# Substitutions in a minibinder against a halobacterial HTH iclR-type protein

The target was an HTH iclR-type domain-containing protein from Halobacteria.

Target sequence, possibly a single domain: MSETARQLSPCTRAQRDDELGCNPGQIIELLSDDDARAVFLSADEPTTVRELAAEHDLPLSTAYRKVDRLHESGLLTNLNRQSGETPAIYVRSADHVSVTYDEPIRIECVRNGKTLYCEH

Starting binder: SVIFVDGLDIEIEFEDGELDITIRMRNSRRKVQRRVSRILRELLEELMKVEGVIVDLEWRFPPDRTEIIRLRVRRRN

Backbone model:
């Protein structure tokens, strides 16, 4: 796991899955997006994109886009990605996110008691 | 303070030259959530223009679906 010690890596282990990573700007943008934020908070138990769309009165395409971005940022985990089952099941994967607005901007993500750190 | 007006509780403390704002939202309406998000974004943008300070922003997501946002403004060393 050669990339686990990089200082410039995103602050989640999503960096290890090539397409997933903690992007400080993306995480802040998503948590400031009312729909994405509501989706993230309501996913405290395993759920699907269709269920999230219905719960939040979102067009299905919008719900897919929000969930995809949340998953890419490491804020949602796809529980059945390895099995290939449909529909995809998601759950919230971050308990705590901290941002220090300094030079550089520093972001801390806490997930399952584990702290990850990145700088921008 | 655990009493929420419209699912919103805001505590403001100023100690030792540090400003500490804690916002808790639980069962708040989407309009309340949207207004808080916008106010926080705008406040952060203005605070980042202030010389000599560091702004810390913390989001916590307890299992009871309470969203806790803490904003702290402190002097840069």
């Amino acid at each position: 796991m050669s990339e686990t010690a990089r200082q410039l890596s995103p602050c989640t282990r999503a960096q290890r899955d090539d397409e997933l990573g903690c992007n400080p700007g993306q995480i802040i943008e998503l948590l400031s997006d009312d729909d994405a934020r509501a989706v993230f908070l309501s996913a405290d138990e395993p759920t699907t994109v269709r269920e999230l769309a219905a719960e939040h009165d979102l067009p299905l395409s919008t719900a897919y886009r929000k969930v995809d971005r949340l998953h890419e940022s490491g804020l949602l985990t796809n529980l059945n990605r390895q099995s290939g089952e449909t529909p995809a099941i998601y759950v919230r994967s971050a308990d705590h996110v901290s941002v220090t607005y300094d030079e550089p901007i520093r972001i801390e993500c806490v997930r399952n008691g584990k702290t990850l750190y990145c700088e921008h | 303070s655990v009493i929420f007006v419209d699912g919103l509780d805001i505590e403001i403390e100023f100690e030792d030259g540090e400003l500490d704002i804690t916002i808790r939202m639980r069962n708040s309406r989407r309009k309340v959530q949207r207004r808080v998000s916008r106010i926080l974004r705008e406040l952060l943008e203005e605070l980042m223009k202030v010389e000599g300070v560091i702004v810390d922003l913390e989001w916590r997501f307890p299992p009871d679906r309470t969203e806790i946002i803490r904003l702290r403004v402190r002097r840069r060393n």

All structures and binding effects described here were computed, and none was measured.

## The binder's helix and the target's Arg37

The first step changed binder Ser37 to Leu, Arg41 to His and Glu67 to Gln. Helix residue Ser37 had hydrogen-bonded to target Arg37, while Arg41 had grazed target Ile28, Glu29 and Ser32. Glu67, on the fifth strand, had formed a salt bridge with target Arg37.

The model suggested that these substitutions left affinity higher than before, and this became the working design. Leu37 lay against target Arg37, His41 hydrogen-bonded to target Ser32, and Gln67 contacted target Arg37 and Leu41. Nonpolar contact with the arginine's long side chain may have helped, though no substitution could be credited alone.

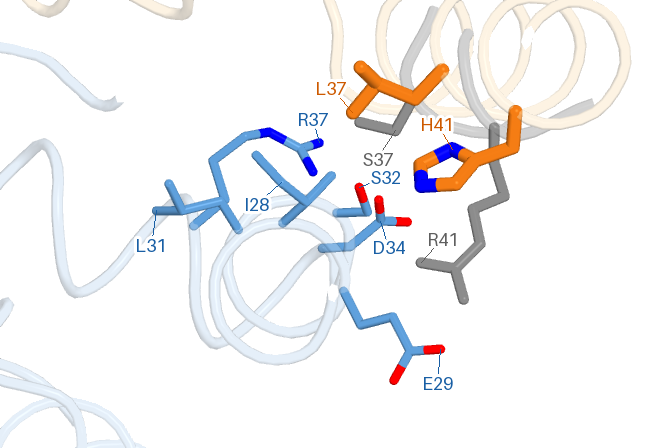
Ser37 to Leu and Arg41 to His near target Ile28, Ser32 and Arg37, with old side chains gray, new ones orange and target residues blue. Only one of the repeated predictions is pictured each time, with dashes for its possible hydrogen bonds; the text follows the consensus of the predictions, so the two can differ.

## The fourth strand and neighboring contacts

Step two changed binder Leu44 to Gly, Phe61 to Leu and Pro63 to Gln. Leu44 in the helix had only brushed target Tyr101, as Pro63 had target Asp44 and Arg92. Phe61, in the loop after the fourth strand, had nestled against target Leu31, Phe40, Leu41, Asp95 and His96, with backbone hydrogen bonds to Asp95 and Arg92.

On this prediction, binding would be essentially no different, so the working design stayed. Leu61 kept only target Leu41 and the Asp95 bond, and Gln63 found no lasting partner. New contacts from binder Leu37 to target Ile28 and Leu31 may have compensated.

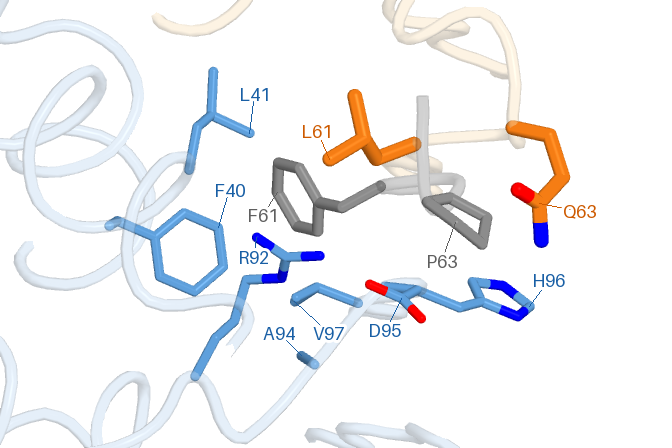
Phe61 to Leu and Pro63 to Gln near target Phe40, Leu41 and Arg92.

Next came binder Glu58 to Pro and Phe61 to Val. Glu58, in the fourth strand, had rested on target His96, near Phe61's hydrophobic site. The predicted outcome was a large loss of binding, and the pair was dropped. The binder could not be placed reliably. Proline probably distorted a strand that paired with the target's backbone, while valine offered little bulk.

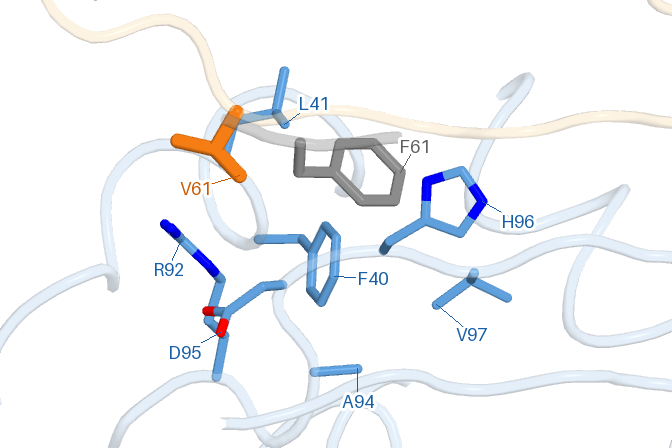
Phe61 to Val near target Phe40, Leu41 and Asp95.

Step four changed binder Arg60 to Tyr, Phe61 to Leu and Pro62 to Phe. Arg60 had lain against target His96, and Pro62's backbone, like Phe61's, had bonded to target Arg92. The model put affinity lower than before, and the set was discarded. Tyr60 still met target His96 and Leu61 reached target Phe40 and Leu41, but Phe62 made no stable contact. Since Leu61 had been tolerated in step two, its companions may have mattered, perhaps by loosening the loop.

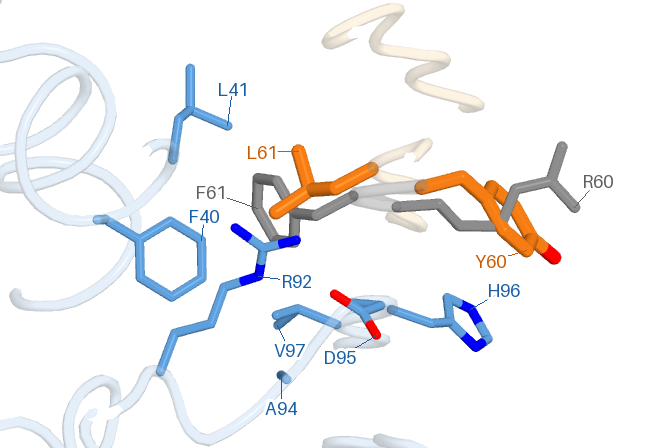
Phe61 to Leu and Arg60 to Tyr near target Phe40, Leu41 and His96.

Step five combined binder Ile54 to Asn, Asp56 to Ile and Phe61 to Lys. Along the fourth strand, Ile54 had touched target Asp102 and Asp56 had hydrogen-bonded to target Thr100. Binding was predicted to be much weaker, and none was kept. The binder shifted, with Asn54 bonding to target Asp102 and Ile56 merely resting on target Thr100. Lys61 formed a salt bridge with target Asp44 but sat near the like-charged Arg92 and abandoned the hydrophobic patch, probably a poor trade.

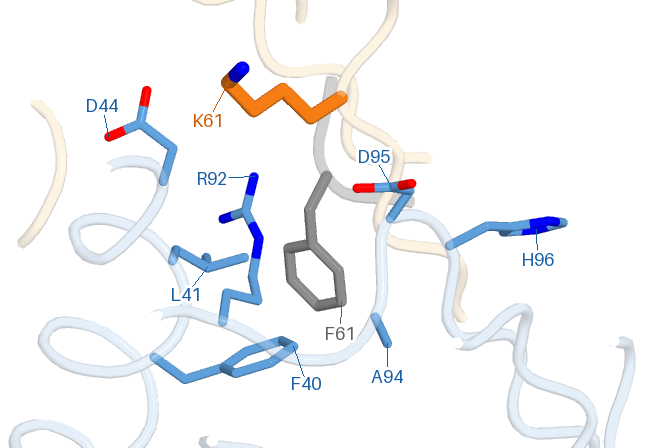
Phe61 to Lys near target Phe40, Asp44 and Arg92.

Step six paired binder Leu57 to Val with Phe61 to Leu. Leu57 had contacted target Ile28 and Tyr101 and paired its backbone with target Val99. The computed outcome was a loss of binding, so the working design stood. Val57 kept the pairing but no longer reached target Ile28, and Leu61 lost target Leu31. Shrinking two hydrophobic side chains together likely left the interface underfilled.

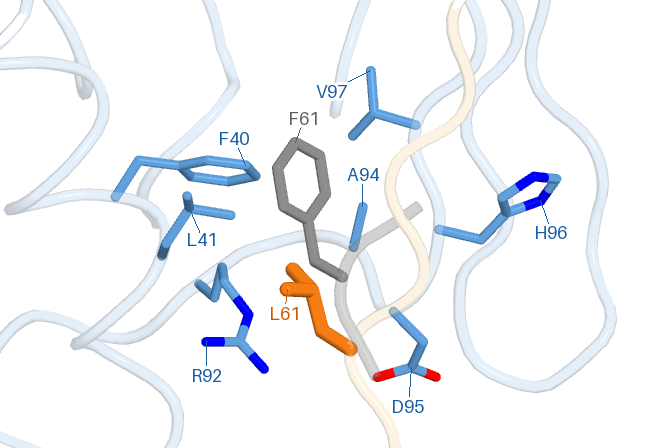
Phe61 to Leu near target Phe40, Leu41 and Arg92.

## Peripheral contacts and the paired strand

Step seven changed binder Arg30 to Lys and Gln67 to Leu. Loop residue Arg30 had formed a salt bridge with target Asp35, and Gln67 had touched target Arg37 and Leu41. The model left affinity about where it was, and neither was adopted. Lys30 preserved the bridge, as its positive charge allowed, and also met target Asp34 and Ala38. Leu67 only skimmed the old partners, suggesting some freedom at this edge.

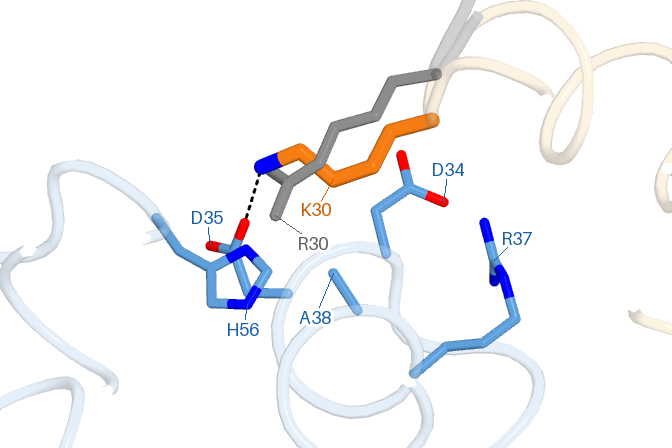
Arg30 to Lys near target Asp34, Asp35 and Ala38.

Step eight made binder Val55 to Lys and Phe61 to Pro. Val55 had leaned on target Tyr101 and paired with its backbone, much as Phe61 had with target Asp95. On this prediction, the pair would make binding far weaker, and it was set aside. No dependable bound arrangement emerged. Proline lacks a backbone amide hydrogen and lysine is charged and flexible, so both ends of the pairing may have suffered.

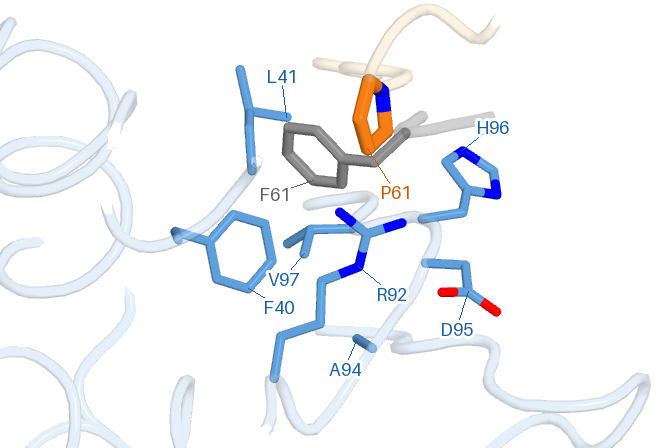
Phe61 to Pro near target Phe40, Leu41 and Asp95.

Step nine tried binder Val55 to Ile and Glu58 to Asp, at the strand's contacts with target Tyr101 and His96. The predicted outcome was no real change in binding, and the working design remained. Ile55 retained both contacts with target Tyr101, and Asp58 added a hydrogen bond to target His96. Each preserved its predecessor's chemistry, which probably explained the tolerance.

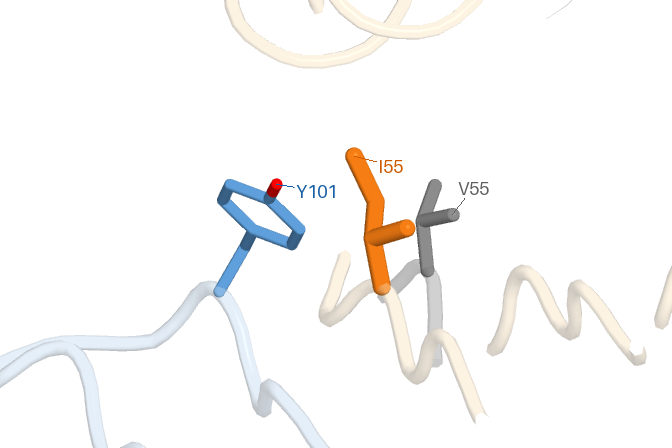
Val55 to Ile beside target Tyr101.

Step ten changed binder His41 to Thr and Met48 to Phe, both in the helix. His41 had bonded to target Ser32, and Met48 had lain against target Tyr101. Modelled affinity stayed roughly level, and neither was carried forward. Thr41 had no consistent partner, while Phe48 still met the tyrosine. The Ser32 bond thus seemed dispensable, unless the new ring offset its loss.

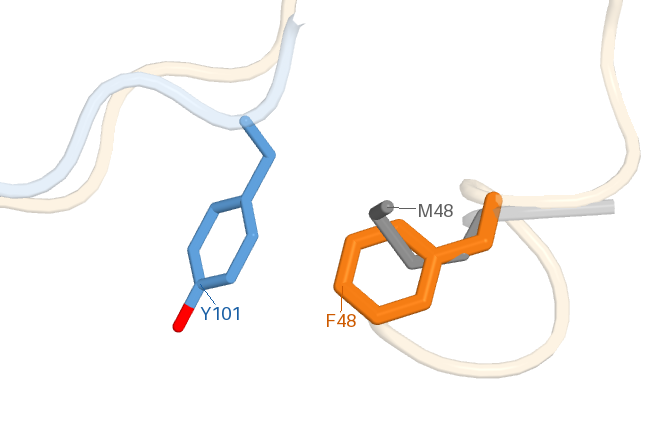
Met48 to Phe beside target Tyr101.

Step eleven made binder Asp56 to Asn, Leu57 to Ile and Phe61 to Val, at positions that had engaged target Thr100, Ile28 and Tyr101, and the Phe40 patch, respectively. Binding was predicted to weaken, and the set was dropped. Asn56 bonded to target Ser98, Thr100 and the Val99 backbone. However, Ile57 kept only its backbone pairing, and Val61's side chain met only target Leu41. The extra hydrogen bonds apparently could not replace the hydrophobic contact.

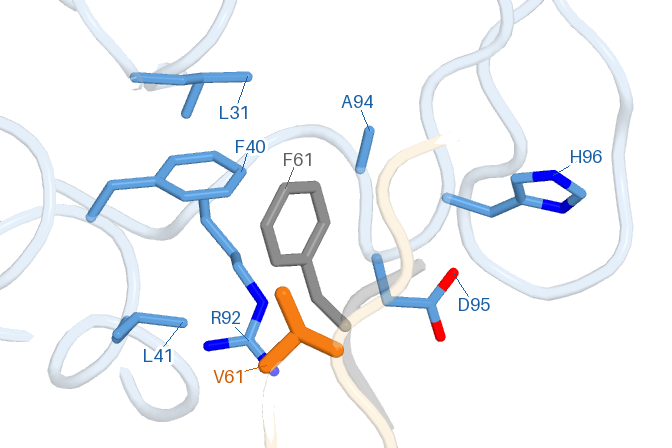
Phe61 to Val near target Leu31, Phe40 and Leu41.

Step twelve changed binder Leu37 to Pro, Arg60 to Asp and Phe61 to Tyr. These had touched target Arg37, His96 and the hydrophobic patch, respectively. The computed outcome was a large loss of binding, and nothing was kept. Pro37 still met target Arg37, Asp60 bonded to target His96, and Tyr61 retained target Phe40 and Leu41 but not Leu31. Proline may have disturbed the helix, since nearby binder Arg30 and Gln33 lost their contacts.

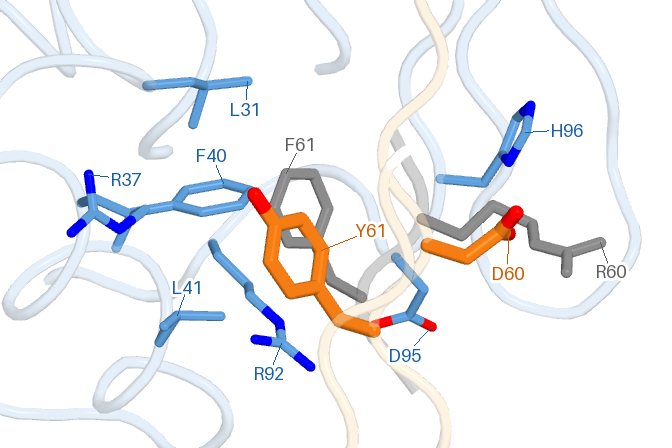
Phe61 to Tyr and Arg60 to Asp near target Phe40, Leu41 and His96.

## The loop facing the target's Asp35

Step thirteen changed binder Arg30 to Asn and Gln33 to Val. Arg30 had bridged to target Asp35, and helix residue Gln33 had lain against and hydrogen-bonded to target Arg37. The model suggested that affinity rose, and this became the working design. Asn30 had no lasting contact and Val33 only brushed target Arg37, but binder Arg29 took over the bridge to target Asp35. The loop may have settled more favorably, although the contacts did not clearly explain the gain.

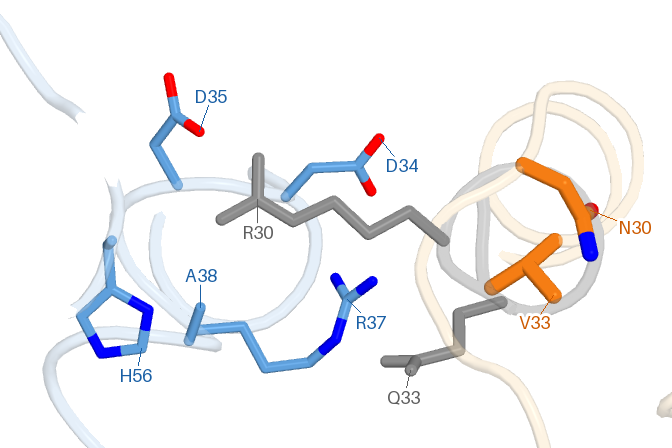
Arg30 to Asn and Gln33 to Val near target Asp34, Asp35 and Arg37.

## The hydrophobic face around the target's Ile28 and Leu31

Step fourteen made binder Val36 to Thr, Asp56 to Ile and Trp59 to Met. Val36 in the helix had lacked a regular partner, and Asp56 had bonded to target Thr100. Trp59, in the fourth strand, had covered target Ile28 and Leu31 and paired with the backbone of target Val97. On this prediction, binding would be weaker, so the set was discarded. Thr36 remained unengaged, Ile56 lost the hydrogen bond, and Met59 met target Ile27 and Val97 instead. Slender methionine probably could not replace the broad ring.

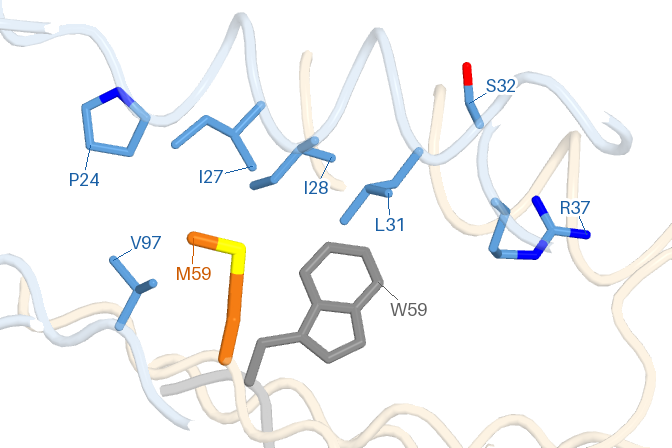
Trp59 to Met near target Ile27, Ile28, Leu31 and Val97.

Step fifteen changed binder Arg29 to Gln, Leu57 to Gln and Phe61 to Thr. Arg29 had engaged target Asp34 and Asp35, while the others had covered target Ile28, Tyr101 and the Phe40 patch. The predicted outcome was a large loss of binding, and the working design stood. Gln29 bonded to the backbone of target His56, Gln57 bonded to target Tyr101, and Thr61 hardly reached the target. These polar contacts likely could not make up for a salt bridge and two hydrophobic anchors.

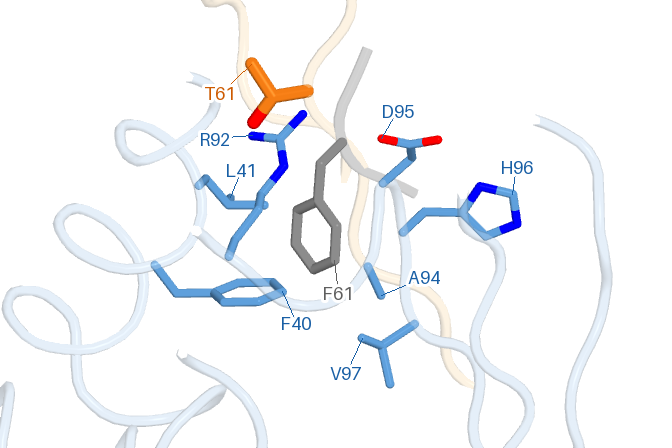
Phe61 to Thr near target Phe40, Leu41 and Asp95.

Step sixteen repeated binder Asp56 to Ile and Trp59 to Met, at the contacts with target Thr100, Ile28 and Leu31, leaving binder Val36 alone. Modelled affinity was lower than the working design's, and the pair was dropped. Again Ile56 only grazed the target's strand, and Met59 lay against target Ile27 and Val97. These two thus sufficed for a predicted loss, though their shares remained unresolved.

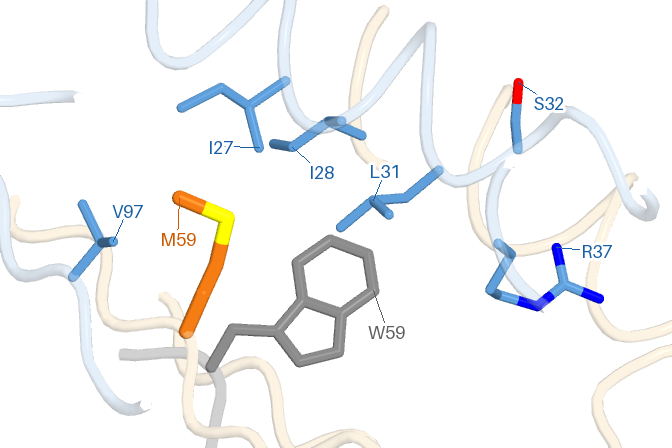
Trp59 to Met near target Ile27, Ile28 and Leu31.

Step seventeen changed binder Ser28 to Gln, Leu37 to Val and Trp59 to Asp. Ser28's loop backbone had bonded to target Arg37, Leu37 now rested on target Ser32, and Trp59 had covered target Ile28 and Leu31. Binding was predicted to be far weaker, and none was kept. Gln28 lost its contact, Val37 touched target Ser32 and Arg37, and Asp59 formed a salt bridge with target Arg37. Binder Leu57 also lost its side-chain contacts, suggesting that a small, charged residue at 59 undermined the hydrophobic center.

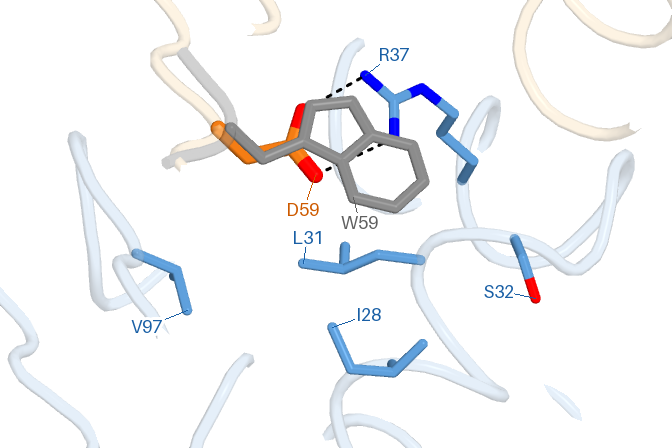
Trp59 to Asp near target Ile28, Leu31 and Arg37.

## What the predictions favored

The best design came from step thirteen and carried Arg30 to Asn, Gln33 to Val, Ser37 to Leu, Arg41 to His and Glu67 to Gln. It was predicted to bind far better than the start, with a confidently modelled interface.

Final binder: SVIFVDGLDIEIEFEDGELDITIRMRNSRNKVVRRVLRILHELLEELMKVEGVIVDLEWRFPPDRTQIIRLRVRRRN

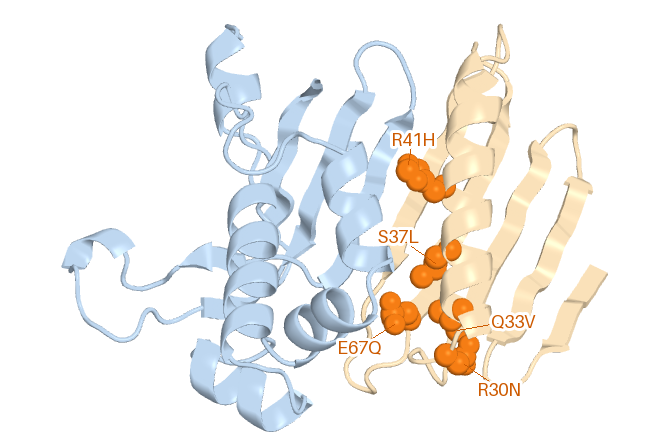
The final complex, with the target pale blue, the binder pale orange and side chains that differ from the start as orange spheres.

The predictions favored an unbroken strand pairing binder positions 55, 57, 59 and 61 with the backbone of target Tyr101, Val99, Val97 and Asp95. Position 55 accepted Val or Ile. Large hydrophobic side chains appeared to carry the interface: binder Leu57 on target Ile28 and Tyr101, Trp59 on target Ile28 and Leu31, and Phe61 on target Leu31, Phe40 and Leu41. Leucine at 61 was tolerated in only one combination.

Around this center, the favored design kept binder Asp56 bonded to target Thr100 and a positive loop residue facing target Asp35. Peripheral binder positions 41, 48 and 67 seemed more forgiving.

Because substitutions came in groups, these assignments remained inferences. The predictions argued against proline in the paired segment or at helix position 37, and against small, polar or charged residues at 57, 59 and 61, even when they offered a new hydrogen bond or salt bridge.